# Fitting a nanobody to an HMA domain

How can one binder satisfy a surface where greasy side chains lie among acids, hydroxyls and backbone groups? The former favor close packing, while the latter need hydrogen-bond partners to replace the water they lose. This site, on an HMA domain-containing protein from Flavobacteriaceae, poses both demands. All structures and effects here come from a prediction model and may not reflect real binding.

Target: MEQLQTITFGVQGNCGMCKSTIEKSVNSVNGVSNSVWESEKKEIEISFNASKTNETAIHNAIAASGYRTDIVPENEEAYKNLPGCCKYTK

Starting nanobody: EVQLVESGGGLVQAGGSLRLSCAASGFTSSIYITTWYRQAPGKEREWVAAIDSNGSPIYADSVKGRFTISRDNSKNTVYLQMNSLKPEDTAVYYCNVAILDESGRYKYYWGQGTQVTVSS

In silico complex, binder last:
């Protein structure tokens, strides 16, 4: 009983290190099968099972790693702990 | 035609409560996420709380424990219950909804805002 969805939304970030962290945080959410963050567009495309997870859990996971989404601002402490090259303009 | 109507703002004494409503109409797609923002004069717009289509909420730290976001799917309405109000909660409160377009991207709609004033 899978309810597979694919969504795309904005996530701030600068570089390949940001890509790795953002994708790892999203892929760690139970029910996410794949995620790809594009640095040029500053967007993430996520495939997930809606019966296992939900949209706010995904946004919150990204925000908790220090990266701002279109909906949820970054966790400030996590942002401060990002490497310098990952500190996007707020 | 998509419309968002905010209501429930007003003047209240510190320590008081207000309940804001965001009523949505004209949507042919399910509302994906509803978000409350607020903006005080001379300040940037601040995220307050969000609730997804499953009713799962998230809150800004500054309001956690005092505000509760909820939804009534039968009325296509999202509520923000604001308790223990402080003068620093004074702002125009805006409702924002996100729906998915045909490509799976967010399309955003904003209300016009409702004023909340908390007197000391």
């Amino acid at each position: 009983m899978e309810q597979l969805q694919t969504i795309t939304f904005g996530v701030q970030g600068n570089c390949g290190m940001c890509k790795s962290t953002i994708e790892k945080s999203v892929n760690s959410v139970n029910g996410v099968s794949n995620s790809v963050w594009e640095s040029e567009k500053k967007e993430i495309e996520i495939s997930f099972n809606a019966s296992k997870t939900n949209e706010t859990a995904i946004h919150n996971a990204i925000a908790a790693s220090g990266y701002r989404t279109d909906i949820v601002p970054e966790n400030e402490e996590a942002y401060k702990n990002l490497p310098g090259c990952c500190k996007y303009t707020k | 035609e998509v419309q968002l109507v905010e209501s429930g703002g007003g003047l209240v004494q510190a320590g008081g409560s207000l309940r804001l409503s965001c009523a949505a109409s004209g949507f042919t797609s399910s509302i994906y996420i509803t978000t409350w923002y607020r903006q005080a004069p001379g300040k940037e717009r601040e995220w307050v709380a969000a609730i997804d289509s499953n009713g799962s909420p998230i809150y800004a730290d500054s309001v956690k424990g005092r505000f509760t976001i909820s939804r009534d799917n039968s009325k296509n309405t999202v509520y923000l219950q604001m308790n223990s109000l402080k003068p620093e909660d004074t702002a125009v409160y805006y409702c924002n909804v996100a729906i998915l377009d045909e490509s799976g991207r967010y399309k955003y709609y904003w209300g016009q805002g409702t004023q909340v004033t908390v007197s000391s």

Numbering runs sequentially along each chain, and residues belong to the nanobody unless marked as the target's. Each variant is built on, and compared with, the best design so far, the incumbent.

## Variant 1

Assume histidine in place of Asp52 and leucine in place of Tyr106. Is binding predicted to drop?

Prediction: Yes, sharply, with no reliable pose. In the incumbent, Asp52 in CDR2 hydrogen-bonds to target Thr56, and Tyr106 in CDR3 packs against target Phe9 and Ile71. Either substitution could be responsible.

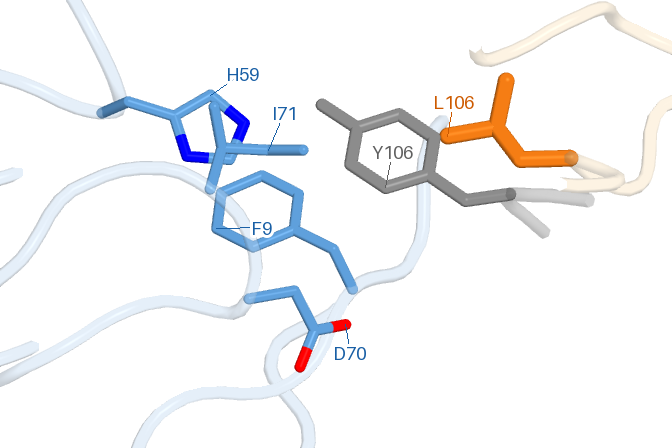
Leucine (orange) in place of Tyr106 (gray), overlaid on the earlier pose near target Phe9 and Ile71 (blue). Each close-up shows one of several predicted models, with close polar atoms joined by dashes; only those that persist from model to model count as bonds in the text.

## Variant 2

With only glutamate in place of Tyr106, is the nanobody expected to bind less or more avidly?

Prediction: Far less avidly, and no convincing complex forms. A carboxylate is probably a poor substitute for a ring against the nonpolar target Phe9 and Ile71.

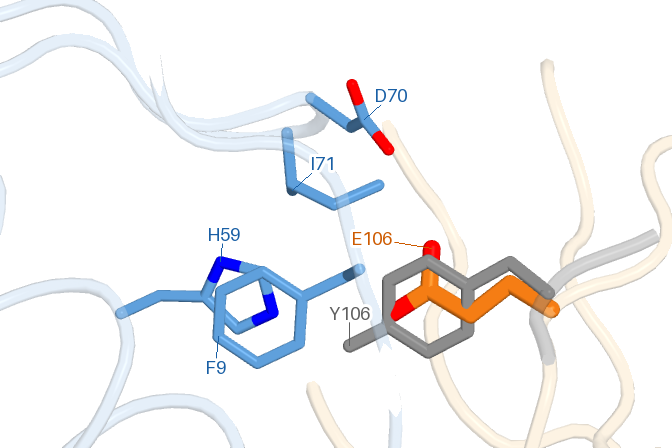
Glutamate in place of Tyr106, overlaid on the earlier pose near target Phe9 and Ile71.

## Variant 3

Does asparagine in place of Gly104 leave predicted binding intact?

Prediction: Yes, and improves it. This CDR3 position keeps its backbone hydrogen bond with target Thr8, and the new side chain packs against target Thr6, plausibly extending the grip along that strand. Asp52 and Ser56 also gain hydrogen bonds, to the target's Glu55 backbone and Asn54 respectively. This variant becomes the incumbent.

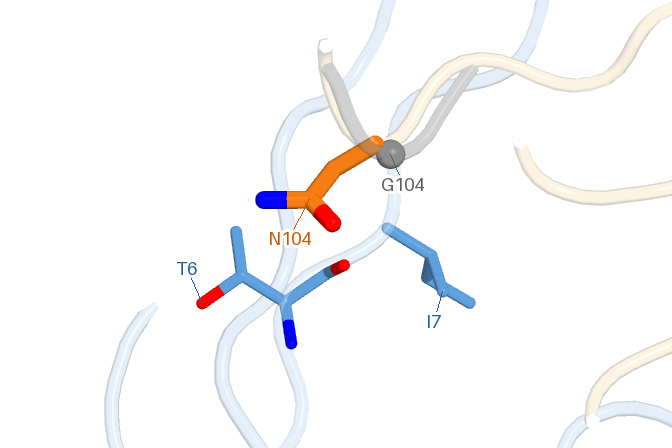
Asparagine in place of Gly104, with target Thr6 and Ile7.

## Variant 4

Does serine in place of Asn54 weaken or strengthen modelled binding?

Prediction: Neither, so the incumbent stays. The CDR2 asparagine only grazes target Ala50, Thr53 and Asn54, and serine grazes just the last, so little seems at stake.

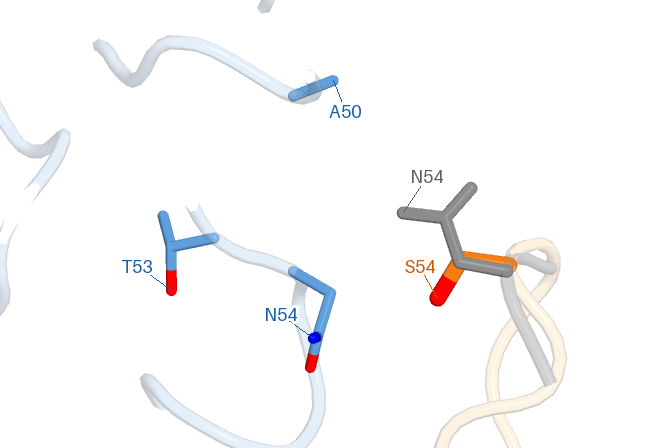
Serine in place of Asn54, with target Ala50, Thr53 and Asn54.

## Variant 5

What affinity change is expected from arginine in place of Ile33 and isoleucine in place of Ser56?

Prediction: A large decrease, leaving the pose uncertain. Ile33 in CDR1 packs against target Glu55 and Ile71, while Ser56 in CDR2 hydrogen-bonds to target Asn54 and Thr56. Crowding at the first position or a lost hydroxyl at the second could explain it.

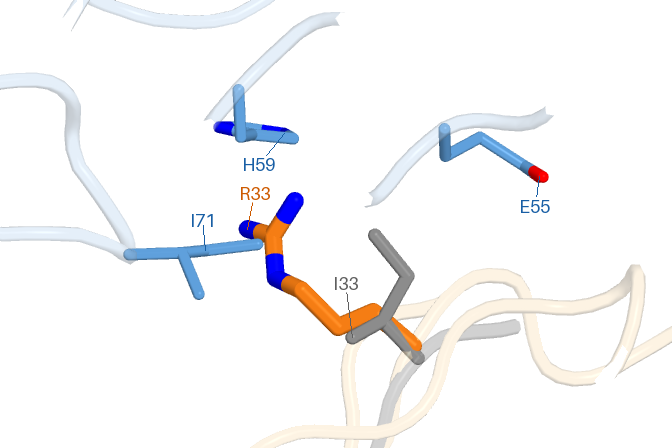
Arginine in place of Ile33, overlaid on the earlier pose near target Glu55 and Ile71.

## Variant 6

Suppose the only substitution is tyrosine in place of Ile33. Is binding predicted to fall?

Prediction: Yes, steeply, without a dependable pose. The space beside target Glu55 and Ile71 may suit a compact hydrophobic group, leaving too little room for tyrosine or arginine.

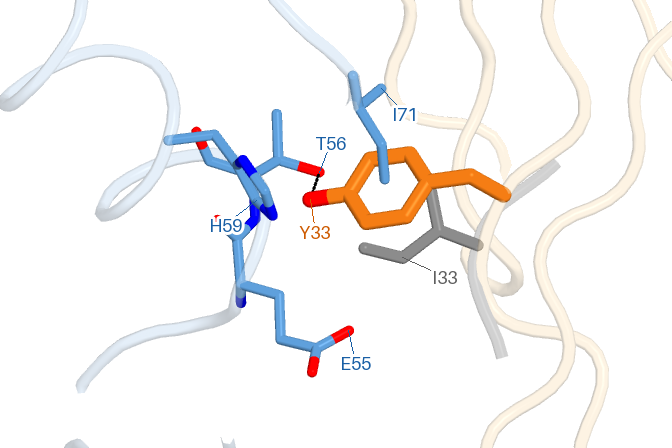
Tyrosine in place of Ile33, with target Glu55, His59 and Ile71.

## Variant 7

Would serine in place of Ala98, with leucine in place of Arg105, bind less or more avidly in the model?

Prediction: Much less avidly, with no credible pose. Within CDR3, Ala98 merely brushes target Ile71, whereas Arg105 packs against target Thr8 and forms a salt bridge with target Glu43. Losing that polar partnership is a plausible cause, but neither substitution is tested alone.

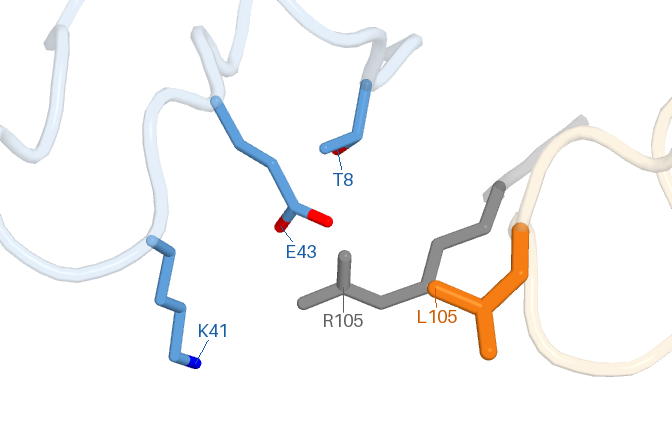
Leucine in place of Arg105, with target Thr8, Lys41 and Glu43.

## Variant 8

Do histidine in place of Tyr32 and serine in place of Asn54 leave computed binding intact?

Prediction: Yes, and improve it greatly. The incumbent's Tyr32, in CDR1, has no steady target contact, but histidine packs against target Glu55 and hydrogen-bonds to it. Ser56 also gains a hydrogen bond to target Thr56. Since Ser54 alone is neutral, histidine probably drives the gain, its shorter ring perhaps placing a donor better for the acid. Both substitutions enter the incumbent.

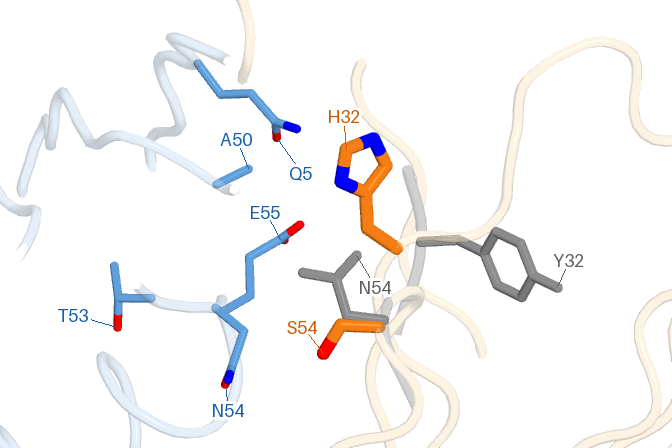
Histidine in place of Tyr32 and serine in place of Asn54, with target Asn54 and Glu55.

## Variant 9

Does leucine in place of Ser56 weaken or strengthen predicted binding?

Prediction: It weakens it severely. Serine's hydrogen bonds to target Asn54 and Thr56 give way to glancing contacts, and Asp52 loses its bond to the target's Glu55 backbone. This polar spot appears to need a small hydrogen-bonding side chain.

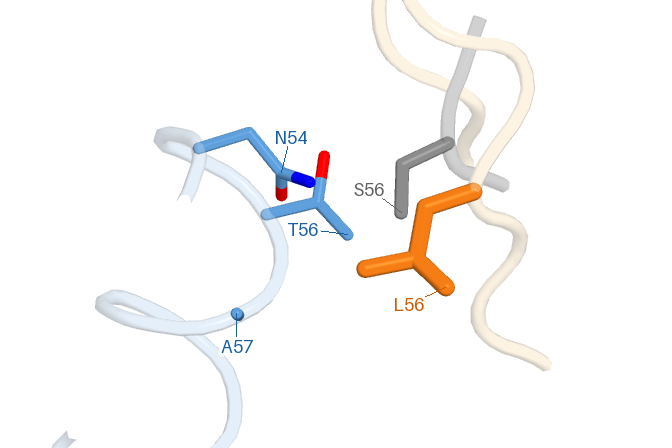
Leucine in place of Ser56, with target Asn54, Thr56 and Ala57.

## Variant 10

What is the expected affinity change with tyrosine in place of Ser54?

Prediction: A decrease. Where serine scarcely reaches target Asn54, tyrosine packs against target Ala50, but Ser56 loses a hydrogen bond to target Thr56. The bulky ring may nudge CDR2 out of position.

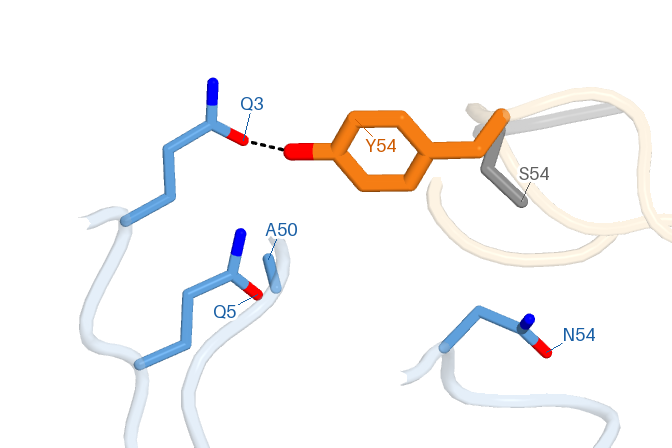
Tyrosine in place of Ser54, with target Ala50 and Asn54.

## Variant 11

Assume histidine in place of Arg105. Is binding predicted to drop?

Prediction: No, it stays level, and the incumbent keeps arginine. Histidine still packs against target Thr8, and a hydrogen bond to target Glu43 replaces the salt bridge. Arginine's charge also sits close to the positive target Lys41, which may offset its advantage.

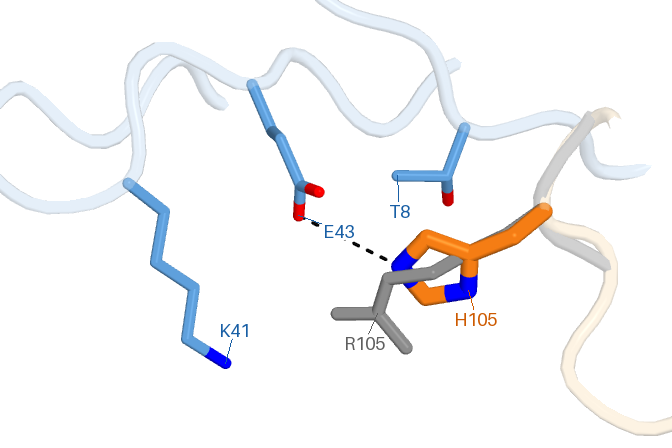
Histidine in place of Arg105, with target Thr8, Lys41 and Glu43.

## Variant 12

Is a variant with valine in place of Tyr106 expected to bind less or more avidly?

Prediction: Far less avidly. In this incumbent, Tyr106 packs against target Ile7, Phe9 and Ile71 and hydrogen-bonds to target Glu55 and, backbone to backbone, target Thr8. Valine only skims that threonine, and Ser56 loses a bond to target Thr56. Hydrophobicity without reach seems insufficient.

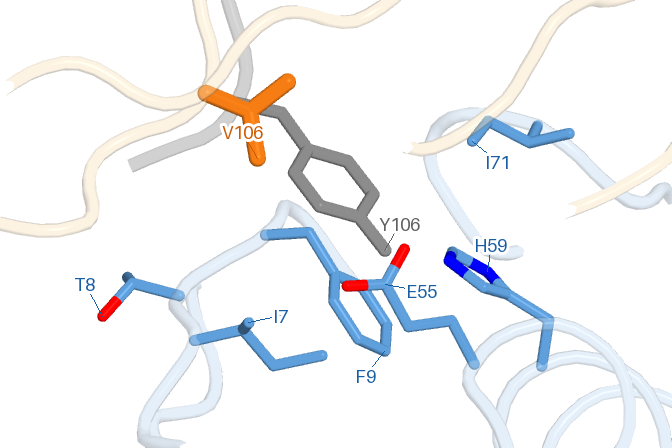
Valine in place of Tyr106, with target Ile7, Thr8, Phe9 and Ile71.

## Variant 13

Do glycine in place of Ser56 and asparagine in place of Tyr106 leave modelled binding intact?

Prediction: No, they impair it. Glycine retains only the backbone bond to target Thr56, whose packing partner switches from Ile58 to Ile33. Asparagine keeps the hydrogen bond to target Glu55 but none of the ring's packing. Either loss could matter.

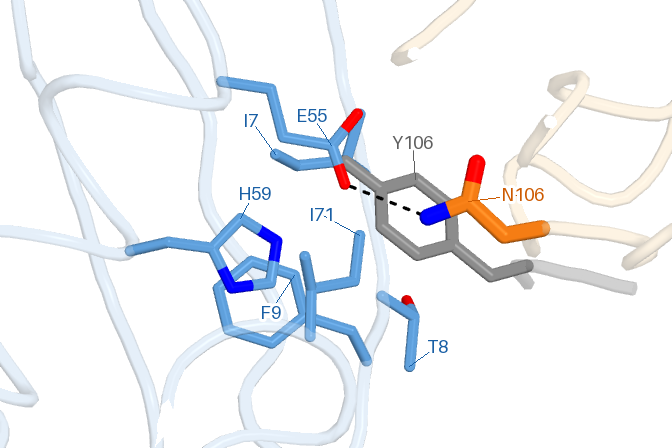
Asparagine in place of Tyr106, with target Phe9, Glu55 and Ile71.

## Variant 14

Do aspartate in place of Ile51 and arginine in place of Tyr106 weaken or strengthen predicted binding?

Prediction: They weaken it greatly, and no trustworthy pose emerges. Ile51 in CDR2 hardly meets target Thr56, though a charge there might disturb the nanobody's fold. Arginine removes the ring from the target's hydrophobic patch. Their effects cannot be separated.

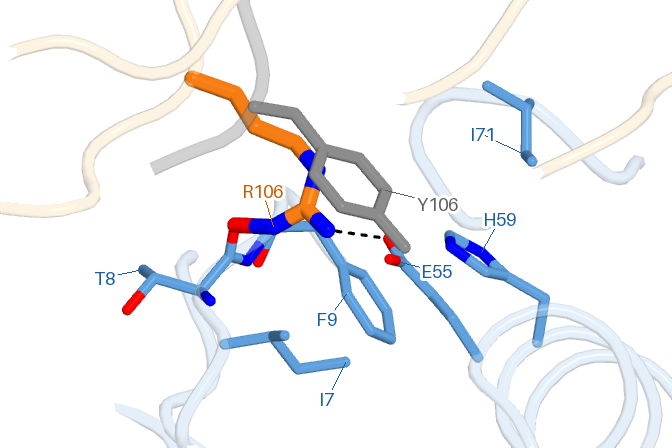
Arginine in place of Tyr106, with target Ile7, Phe9 and Ile71.

## Variant 15

What is the expected affinity change with arginine in place of Asp52?

Prediction: A large decrease, with the pose unresolved. Asp52 packs against target Asn54 and Thr56 and hydrogen-bonds to the target's Thr56 side chain and Glu55–Thr56 backbone. Although target Glu55 is acidic, this position probably needs a short acceptor, and arginine is a long donor.

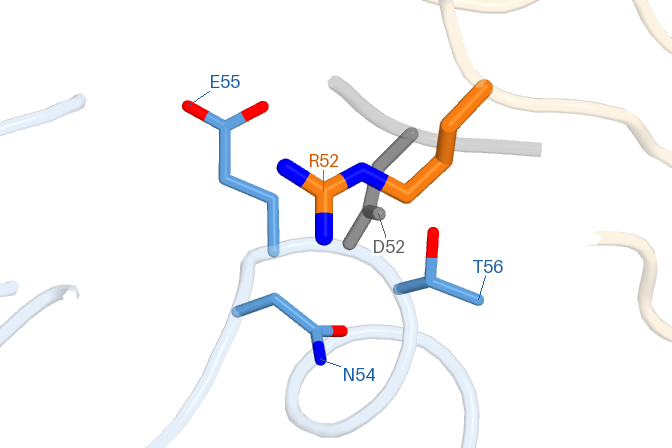
Arginine in place of Asp52, with target Asn54, Glu55 and Thr56.

## Variant 16

Suppose glycine stands in place of Ser53. Is binding predicted to drop?

Prediction: No, it holds steady, and the incumbent is unchanged. This CDR2 serine only brushes target Glu55, so glycine's lack of steady contact apparently costs little.

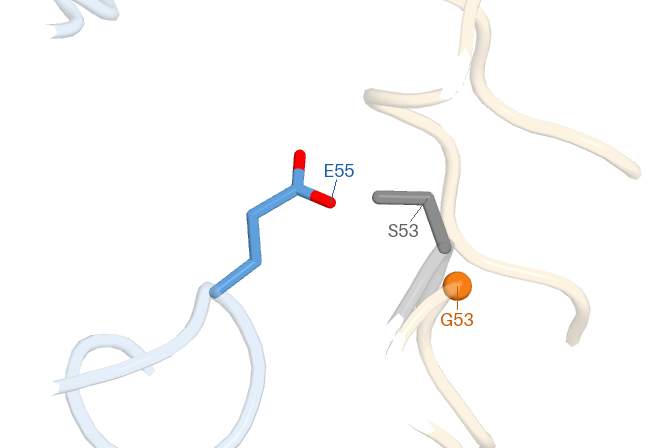
Glycine in place of Ser53, with target Glu55.

## Variant 17

With leucine in place of Ile58, is the nanobody expected to bind less or more avidly?

Prediction: More avidly, so leucine is carried forward. At this CDR2 position both isomers pack against target Thr56 and Asn60, and the contacts do not explain the gain.

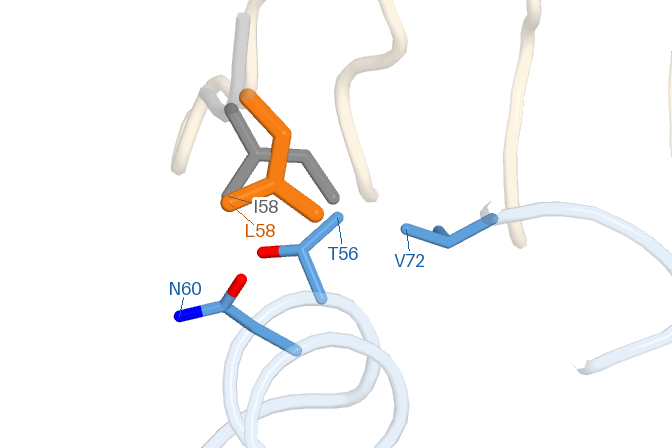
Leucine in place of Ile58, with target Thr56, Asn60 and Val72.

## What does this target want from a binder?

The best design carries His32, Ser54, Leu58 and Asn104. Its modelled interface is confident, and it is predicted to bind far better than the starting nanobody.

Final sequence: EVQLVESGGGLVQAGGSLRLSCAASGFTSSIHITTWYRQAPGKEREWVAAIDSSGSPLYADSVKGRFTISRDNSKNTVYLQMNSLKPEDTAVYYCNVAILDESNRYKYYWGQGTQVTVSS

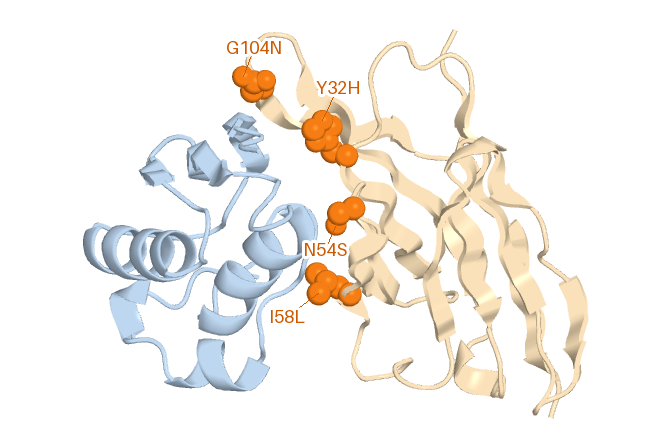
The final complex, with the target pale blue, the nanobody pale orange and the substituted side chains as orange spheres.

The predictions favor tyrosine at 106, covering target Ile7, Phe9 and Ile71 while hydrogen-bonding to target Glu55 and His59. Around it they favor a compact hydrophobe at 33, histidine at 32 for target Glu55, asparagine at 104 beside the target's strand, and arginine or histidine at 105 for target Glu43. Target Thr56 is best served by short polar side chains, Asp52 and Ser56, with Leu58 packing alongside. Trp47 and Tyr108, never varied, add contacts along the target's Asp70–Pro73 loop.

Positions 53 and 54 tolerate small substitutes. The predictions argue against bulk at 33, 52, 54 or 56, and against giving up the ring at 106.